# A minibinder at the helix and loop surface of a 4VR protein

An isoleucine in a loop, flanked by helices bearing acidic and polar side chains, distinguished the binding site on this 4-vinyl reductase (4VR) domain-containing protein from Gammaproteobacteria. The structures and binding effects described here all came from computation, not measurement.

Target sequence: MQGLIFNALEEFVIKNADLSTWNTILSETDLPSGGIYTAGGRYDDSEMMALAQAVCEKLGVDQATGLEVFGKFLFGFLQTRMASVLEGRKDLFDTLENLDNTVHVNVKRLHPDAYLPFFQFEYLDTNTGYLDYRSNRKLCSLASGLIQGCADHFNSPIHLEHVECMHDGAARCRWHIKRLGD

Starting minibinder, 72 residues: DYARRLIDEYDRLYERIKGVSPDFFEHPLRLGEFVYRLRSSSEPPSDEEVSVLESRLKRISKAFEQFLRERQ

The binder presented its second and third helices. Its Pro28, Arg59, Ile60 and Ala63 gathered around the target's isoleucine, Ile36, while its Phe34 and Val52 covered target Leu19. Binder Glu48 and Ser55 formed hydrogen bonds with target Ser20 and Asn23, respectively.

## 1. Lysine in place of His27, isoleucine in place of Val52

This pair greatly reduced predicted binding relative to the starting design and was discarded. Binder His27, in helix 2, had rested against target Asn7, Glu10 and Glu11, and Val52, in helix 3, against target Leu19 and Ser20. The mutant could not be placed reliably, and neither substitution could be blamed alone.

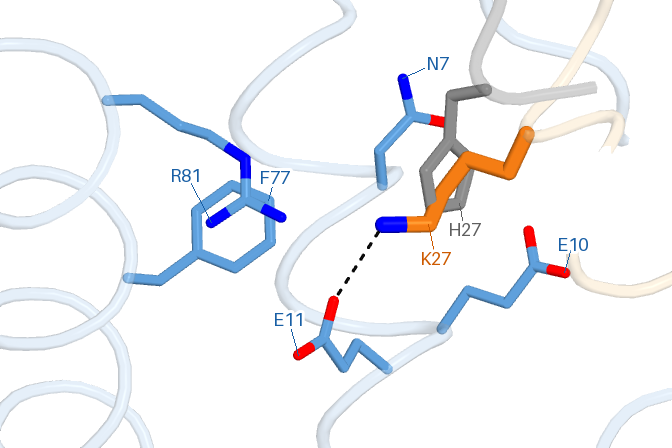
Lysine (orange) in place of His27 (gray), with target residues including Asn7, Glu10 and Glu11 (blue). Throughout, dashed lines are the polar contacts of just the one model drawn; the text goes by what most predictions agree on, which may be fewer bonds.

## 2. Asparagine in place of Ser55

Predicted affinity was about unchanged, so serine stayed. In helix 3, serine had hydrogen-bonded to target Asn23, whereas asparagine only grazed target Asn23 and Ser27. That bond therefore seemed dispensable in this setting.

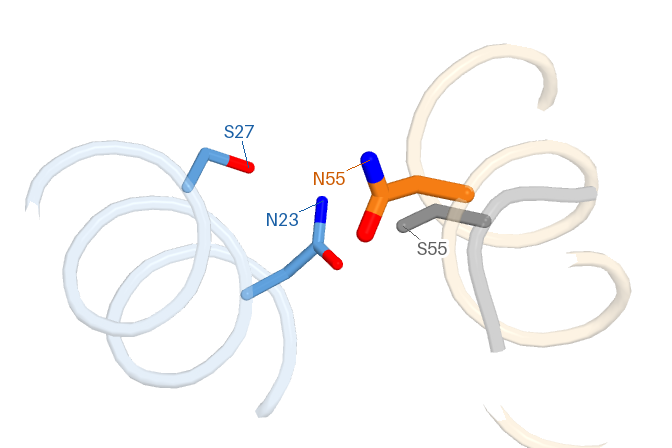
Asparagine in place of Ser55, with target Asn23 and Ser27.

## 3. Phenylalanine in place of Ser55

This mutant was predicted to bind less avidly than the starting design and was dropped. Phenylalanine had no hydroxyl to offer target Asn23, and no dependable complex emerged. Since losing that bond had been tolerated, the likelier difficulty was a bulky ring among polar neighbours.

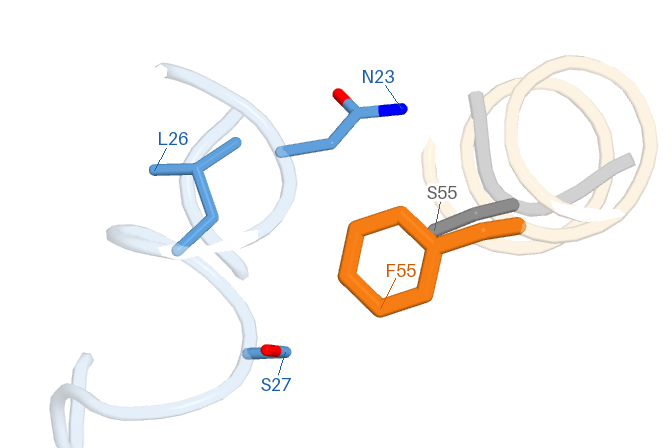
Phenylalanine in place of Ser55, with target Asn23, Leu26 and Ser27.

## 4. Proline in place of Ala63

The proline mutant was expected to bind far less avidly than the starting design, which stood. Binder Ala63 had touched target Ile36, but the mutant's position was uncertain. Proline lacks the backbone hydrogen that a helix needs and probably distorted helix 3.

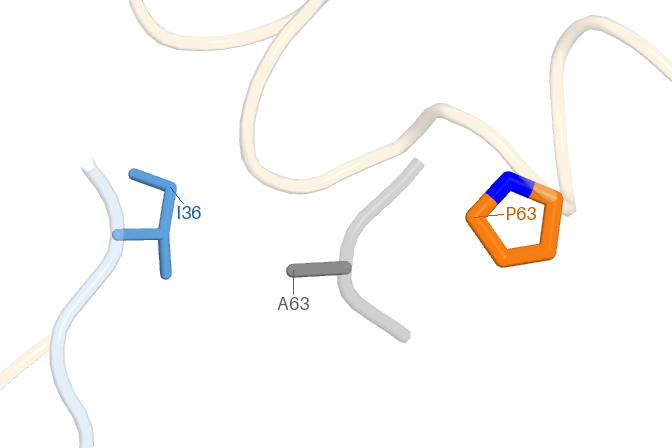
Proline in place of Ala63, laid onto the earlier design's pose beside target Ile36.

## 5. Asparagine in place of Pro28, lysine in place of Ser55

In predicted binding, the starting design kept a large advantage. Binder Pro28, in helix 2, had leaned on target Ile36, and Ser55 had bonded to target Asn23. A polar amide might have suited the isoleucine poorly, but with paired substitutions and no trustworthy pose, the cause remained open.

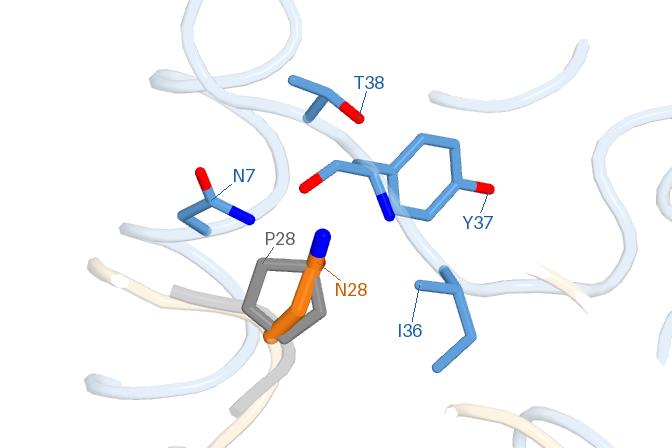
Asparagine in place of Pro28, with target Asn7, Ile36, Tyr37 and Thr38.

## 6. Glutamine in place of Arg56

Modelled binding strength was higher than for the starting design, and this mutant became the best design so far. Arginine, in helix 3, had formed a salt bridge with target Glu10; glutamine instead lay against target Leu19 and hydrogen-bonded to Asn23.

Binder His27 left target Asn7, bonded to the backbone of target Tyr37 and, with binder Phe24, met target Ile36. Better seating on the loop may have outweighed the lost salt bridge.

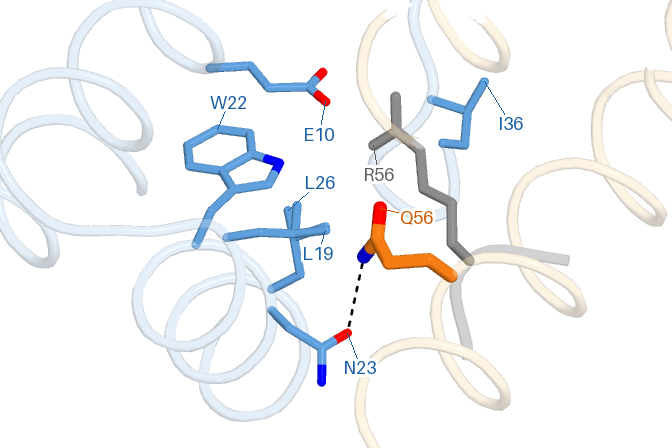
Glutamine in place of Arg56, with target residues including Glu10, Leu19 and Asn23.

## 7. Asparagine in place of both His27 and Ser55

Together these substitutions improved predicted engagement over the best design so far, and both were carried forward. Binder Asn27 gave up histidine's packing against target Tyr37 but preserved the bond to its backbone and the contact with target Ile36. Binder Asn55 bonded to target Asn23, as serine had.

Elsewhere, binder Asp23 reached target Thr38, and binder Arg30 reached target Glu11. Binder Arg59 traded its bond to the target's Gly34 backbone for one to target Asn23, while binder Gln56 loosened from target Leu19 and Asn23. Asn55 alone had been neutral, hinting that Asn27 mattered more, although that test preceded Gln56.

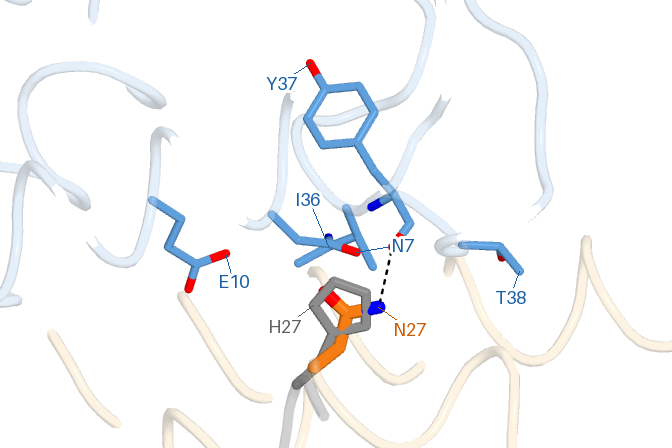
Asparagine in place of His27, with target residues including Ile36, Tyr37 and Thr38.

## 8. Tyrosine in place of Phe34

Computed affinity diminished against the best design so far, so phenylalanine remained in helix 2. Either ring covered target Leu19. Binder Phe24 displaced Asp23 at target Thr38, however, and binder Arg30 lost its packing and salt bridge with target Glu10. Accommodating the hydroxyl may have shifted the helix.

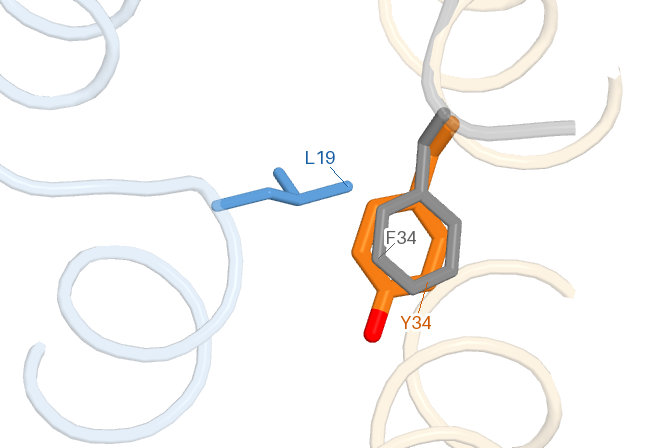
Tyrosine in place of Phe34, with target Leu19.

## 9. Glutamate in place of Asp23, aspartate in place of Asn55

This mutant was predicted to bind less avidly than the best design so far and was set aside. In helix 2, glutamate lost aspartate's contact with target Thr38. Binder Asp55 still bonded to target Asn23, as Gln56 now did again, but binder Arg59 exchanged its bonds to target Asn23 and Ser27 for the Gly34 backbone. Binder Arg30 also approached the like-charged target Arg81. Either substitution could have prompted this rearrangement.

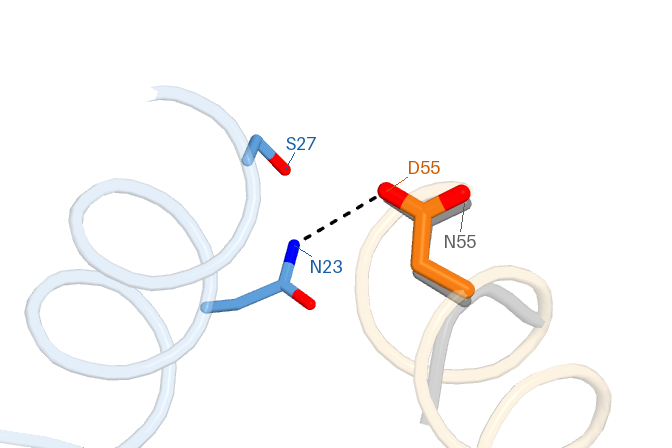
Aspartate in place of Asn55, with target Asn23 and Ser27.

## 10. Isoleucine in place of Val52, methionine in place of Arg59

This mutant was expected to bind far less avidly than the best design so far and went no further. Binder Val52 had fitted against target Leu19, Ser20 and Asn23. Binder Arg59 had bonded to target Asn23 and Ser27 while lying across Leu26 and Ile36.

No credible binding mode was found. Methionine could not reproduce arginine's hydrogen bonds, but Ile52 had also featured in the first mutant and might have contributed.

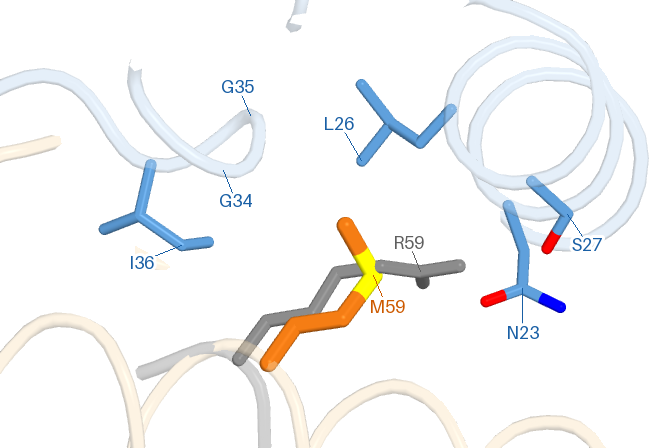
Methionine in place of Arg59, with target residues including Asn23, Leu26, Ser27 and Ile36.

## 11. Glutamate in place of Gln56

The predicted advantage lay heavily with the best design so far, which kept glutamine. Binder Gln56 had only skimmed target Glu10, Leu19, Trp22, Asn23 and Leu26, yet glutamate left the complex poorly defined. Because the side chains are nearly alike in shape, repulsion from target Glu10 was a plausible cause.

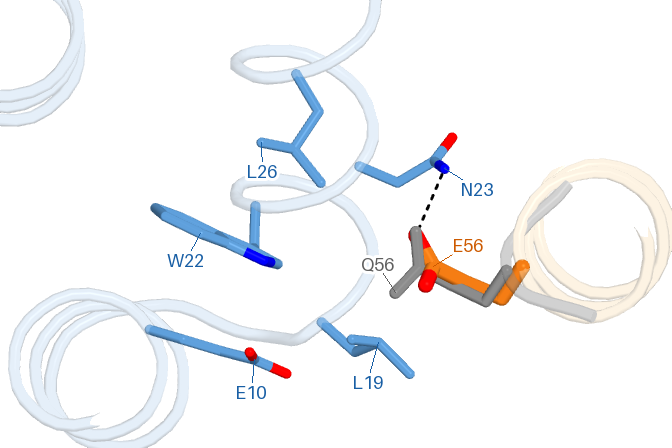
Glutamate in place of Gln56, with target residues including Glu10, Trp22 and Asn23.

## 12. Phenylalanine in place of Leu31

Modelled binding strength was far lower than for the best design so far, and leucine stayed. Both side chains merely brushed target Leu19 from helix 2. Binder Asn27 nevertheless lost target Ile36 and the Tyr37 backbone, and binder Asp23 lost target Thr38. New contacts from binder Phe24 and Glu26 to target Thr38 and Ala39 suggested that the larger ring had pushed the helix along the loop.

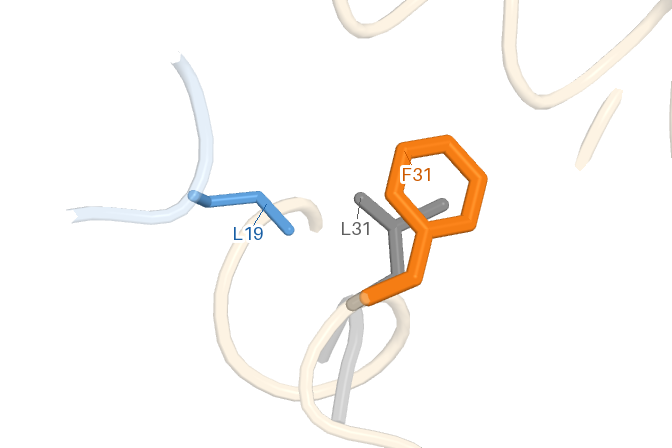
Phenylalanine in place of Leu31, with target Leu19.

## 13. Threonine in place of Phe34, tyrosine in place of Val52

Predicted engagement fell sharply relative to the best design so far, and neither substitution was kept. Both original residues had covered target Leu19, and the mutant had no convincing placement. Shrinking one while enlarging the other probably spoiled the fit, although their effects were not separated.

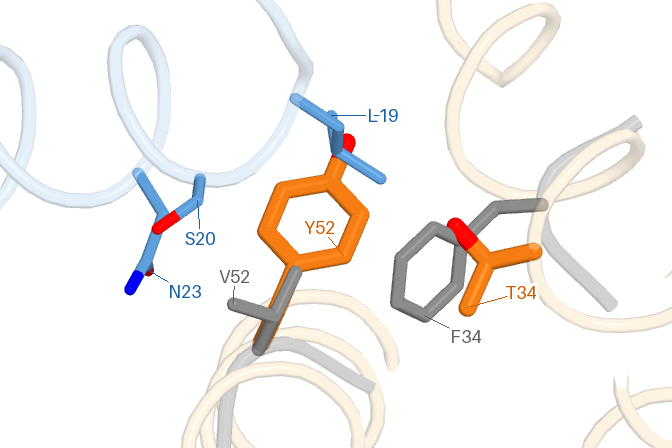
Tyrosine in place of Val52 and threonine in place of Phe34, laid onto the earlier design's pose with target Leu19, Ser20 and Asn23.

## 14. Arginine in place of Glu33

Predicted affinity improved, making this mutant the best design so far. Neither residue at this helix 2 position held a lasting target contact, but binder Arg30 gained a hydrogen bond to target Asn7. The charge reversal may have repositioned Arg30 or complemented the target's acidic Glu10 and Glu11 from a distance.

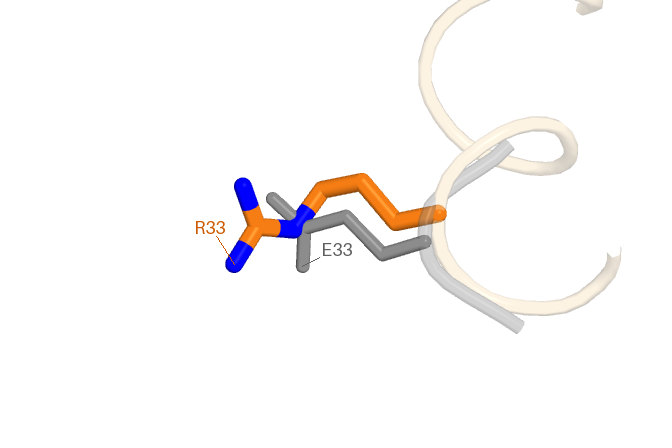
Arginine in place of Glu33, with no target residue close enough to be drawn.

## 15. Lysine in place of Gln66

This mutant was predicted to bind about as well as the best design so far and was not adopted. Neither side chain engaged the target steadily from this part of helix 3. Added positive charge apparently did not help everywhere.

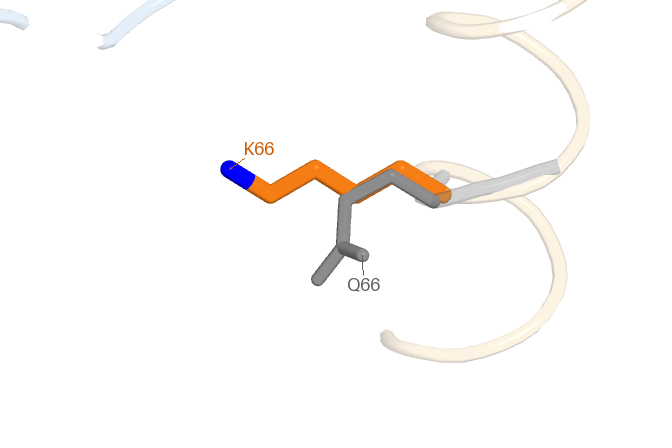
Lysine in place of Gln66, with no target residue near enough to show.

## 16. Glutamine in place of Asn55

The mutant was expected to bind much as the best design so far did, so asparagine remained. Glutamine exchanged the hydrogen bond to target Asn23 for packing against it and bonded to target Ser27 instead, seemingly an even trade.

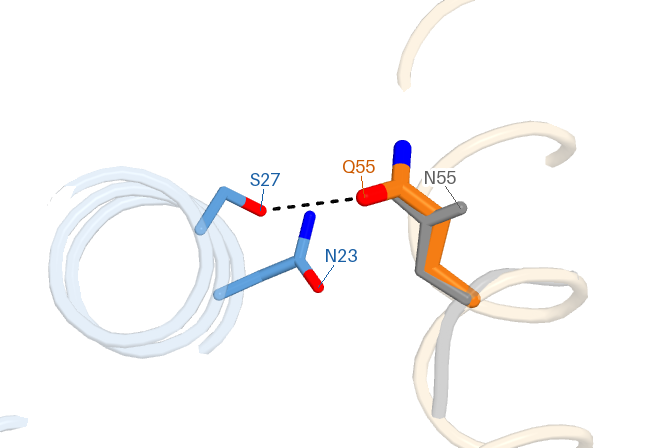
Glutamine in place of Asn55, with target Asn23 and Ser27.

## 17. Glutamate in place of Arg37

The best design so far held the advantage in computed binding and was retained. Contacts offered no explanation, since neither residue consistently reached the target from helix 2. Together with the result at binder position 33, this suggested a longer-range preference for positive charge along this stretch.

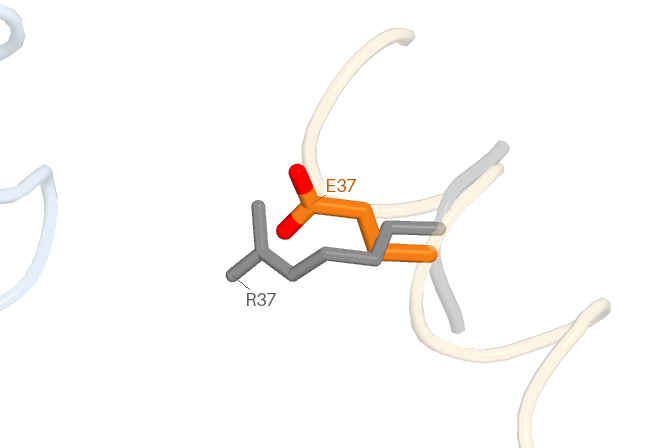
Glutamate in place of Arg37, with no target residue within drawing range.

## 18. Leucine in place of Asn27, glutamine in place of Asn55

Modelled binding strength was far below that of the best design so far, and the pair was discarded. Binder Leu27 still touched target Ile36 but lost the bond to the Tyr37 backbone. Binder Gln55 kept the bond to target Asn23, adding packing there and a bond to Ser27. Binder Phe24 moved from target Ile36 to Thr38, and binder Arg30 lost its bond to target Asn7. Since Gln55 alone had been neutral, leucine's inability to form side-chain hydrogen bonds was the likely cause.

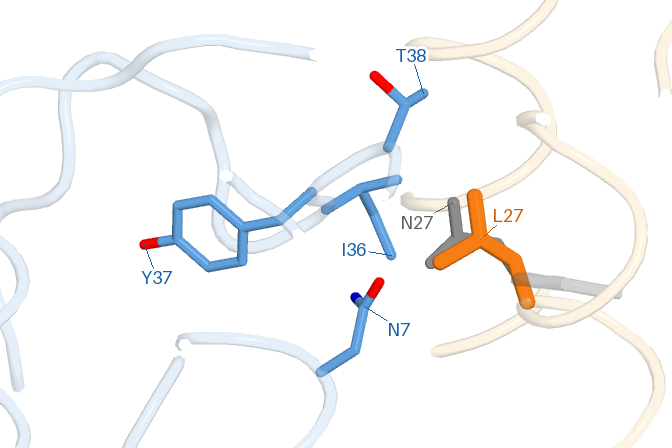
Leucine in place of Asn27, with target Asn7, Ile36, Tyr37 and Thr38.

## The resulting design

The best design overall was mutant 14, carrying Asn27, Arg33, Asn55 and Gln56. It was predicted to bind far better than the starting design, with a confidently modelled interface.

Final sequence: DYARRLIDEYDRLYERIKGVSPDFFENPLRLGRFVYRLRSSSEPPSDEEVSVLENQLKRISKAFEQFLRERQ

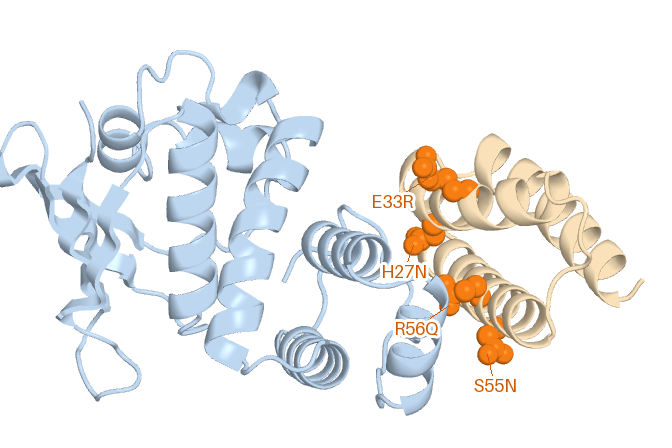
The whole final complex, with the target pale blue, the binder pale orange and the side chains that differ from the start as orange spheres.

## What the target wanted from a binder

The predictions favored nonpolar cover for target Ile36, supplied by binder Phe24, Ile60 and Ala63, and for target Leu19, supplied by binder Phe34 and Val52.

Around these patches they favored polar partners. Binder position 27 suited a compact side chain able to bond to the target's Tyr37 backbone, while position 55 accepted serine, asparagine or glutamine. Binder Arg30 combined packing with polar bonds around target Asn7 and Glu10, and binder Arg59 linked target Asn23 and Ser27 with Ile36. Binder Glu26 and Glu48 paired with target Arg81 and Ser20. Neutral glutamine was preferred at binder position 56, and arginine over glutamate at 33 and 37.

The predictions disfavored proline at binder position 63, phenylalanine at 31 or 55, tyrosine at 34, glutamate at 56 and, by inference, leucine at 27, so size and charge mattered even at positions that scarcely met the target.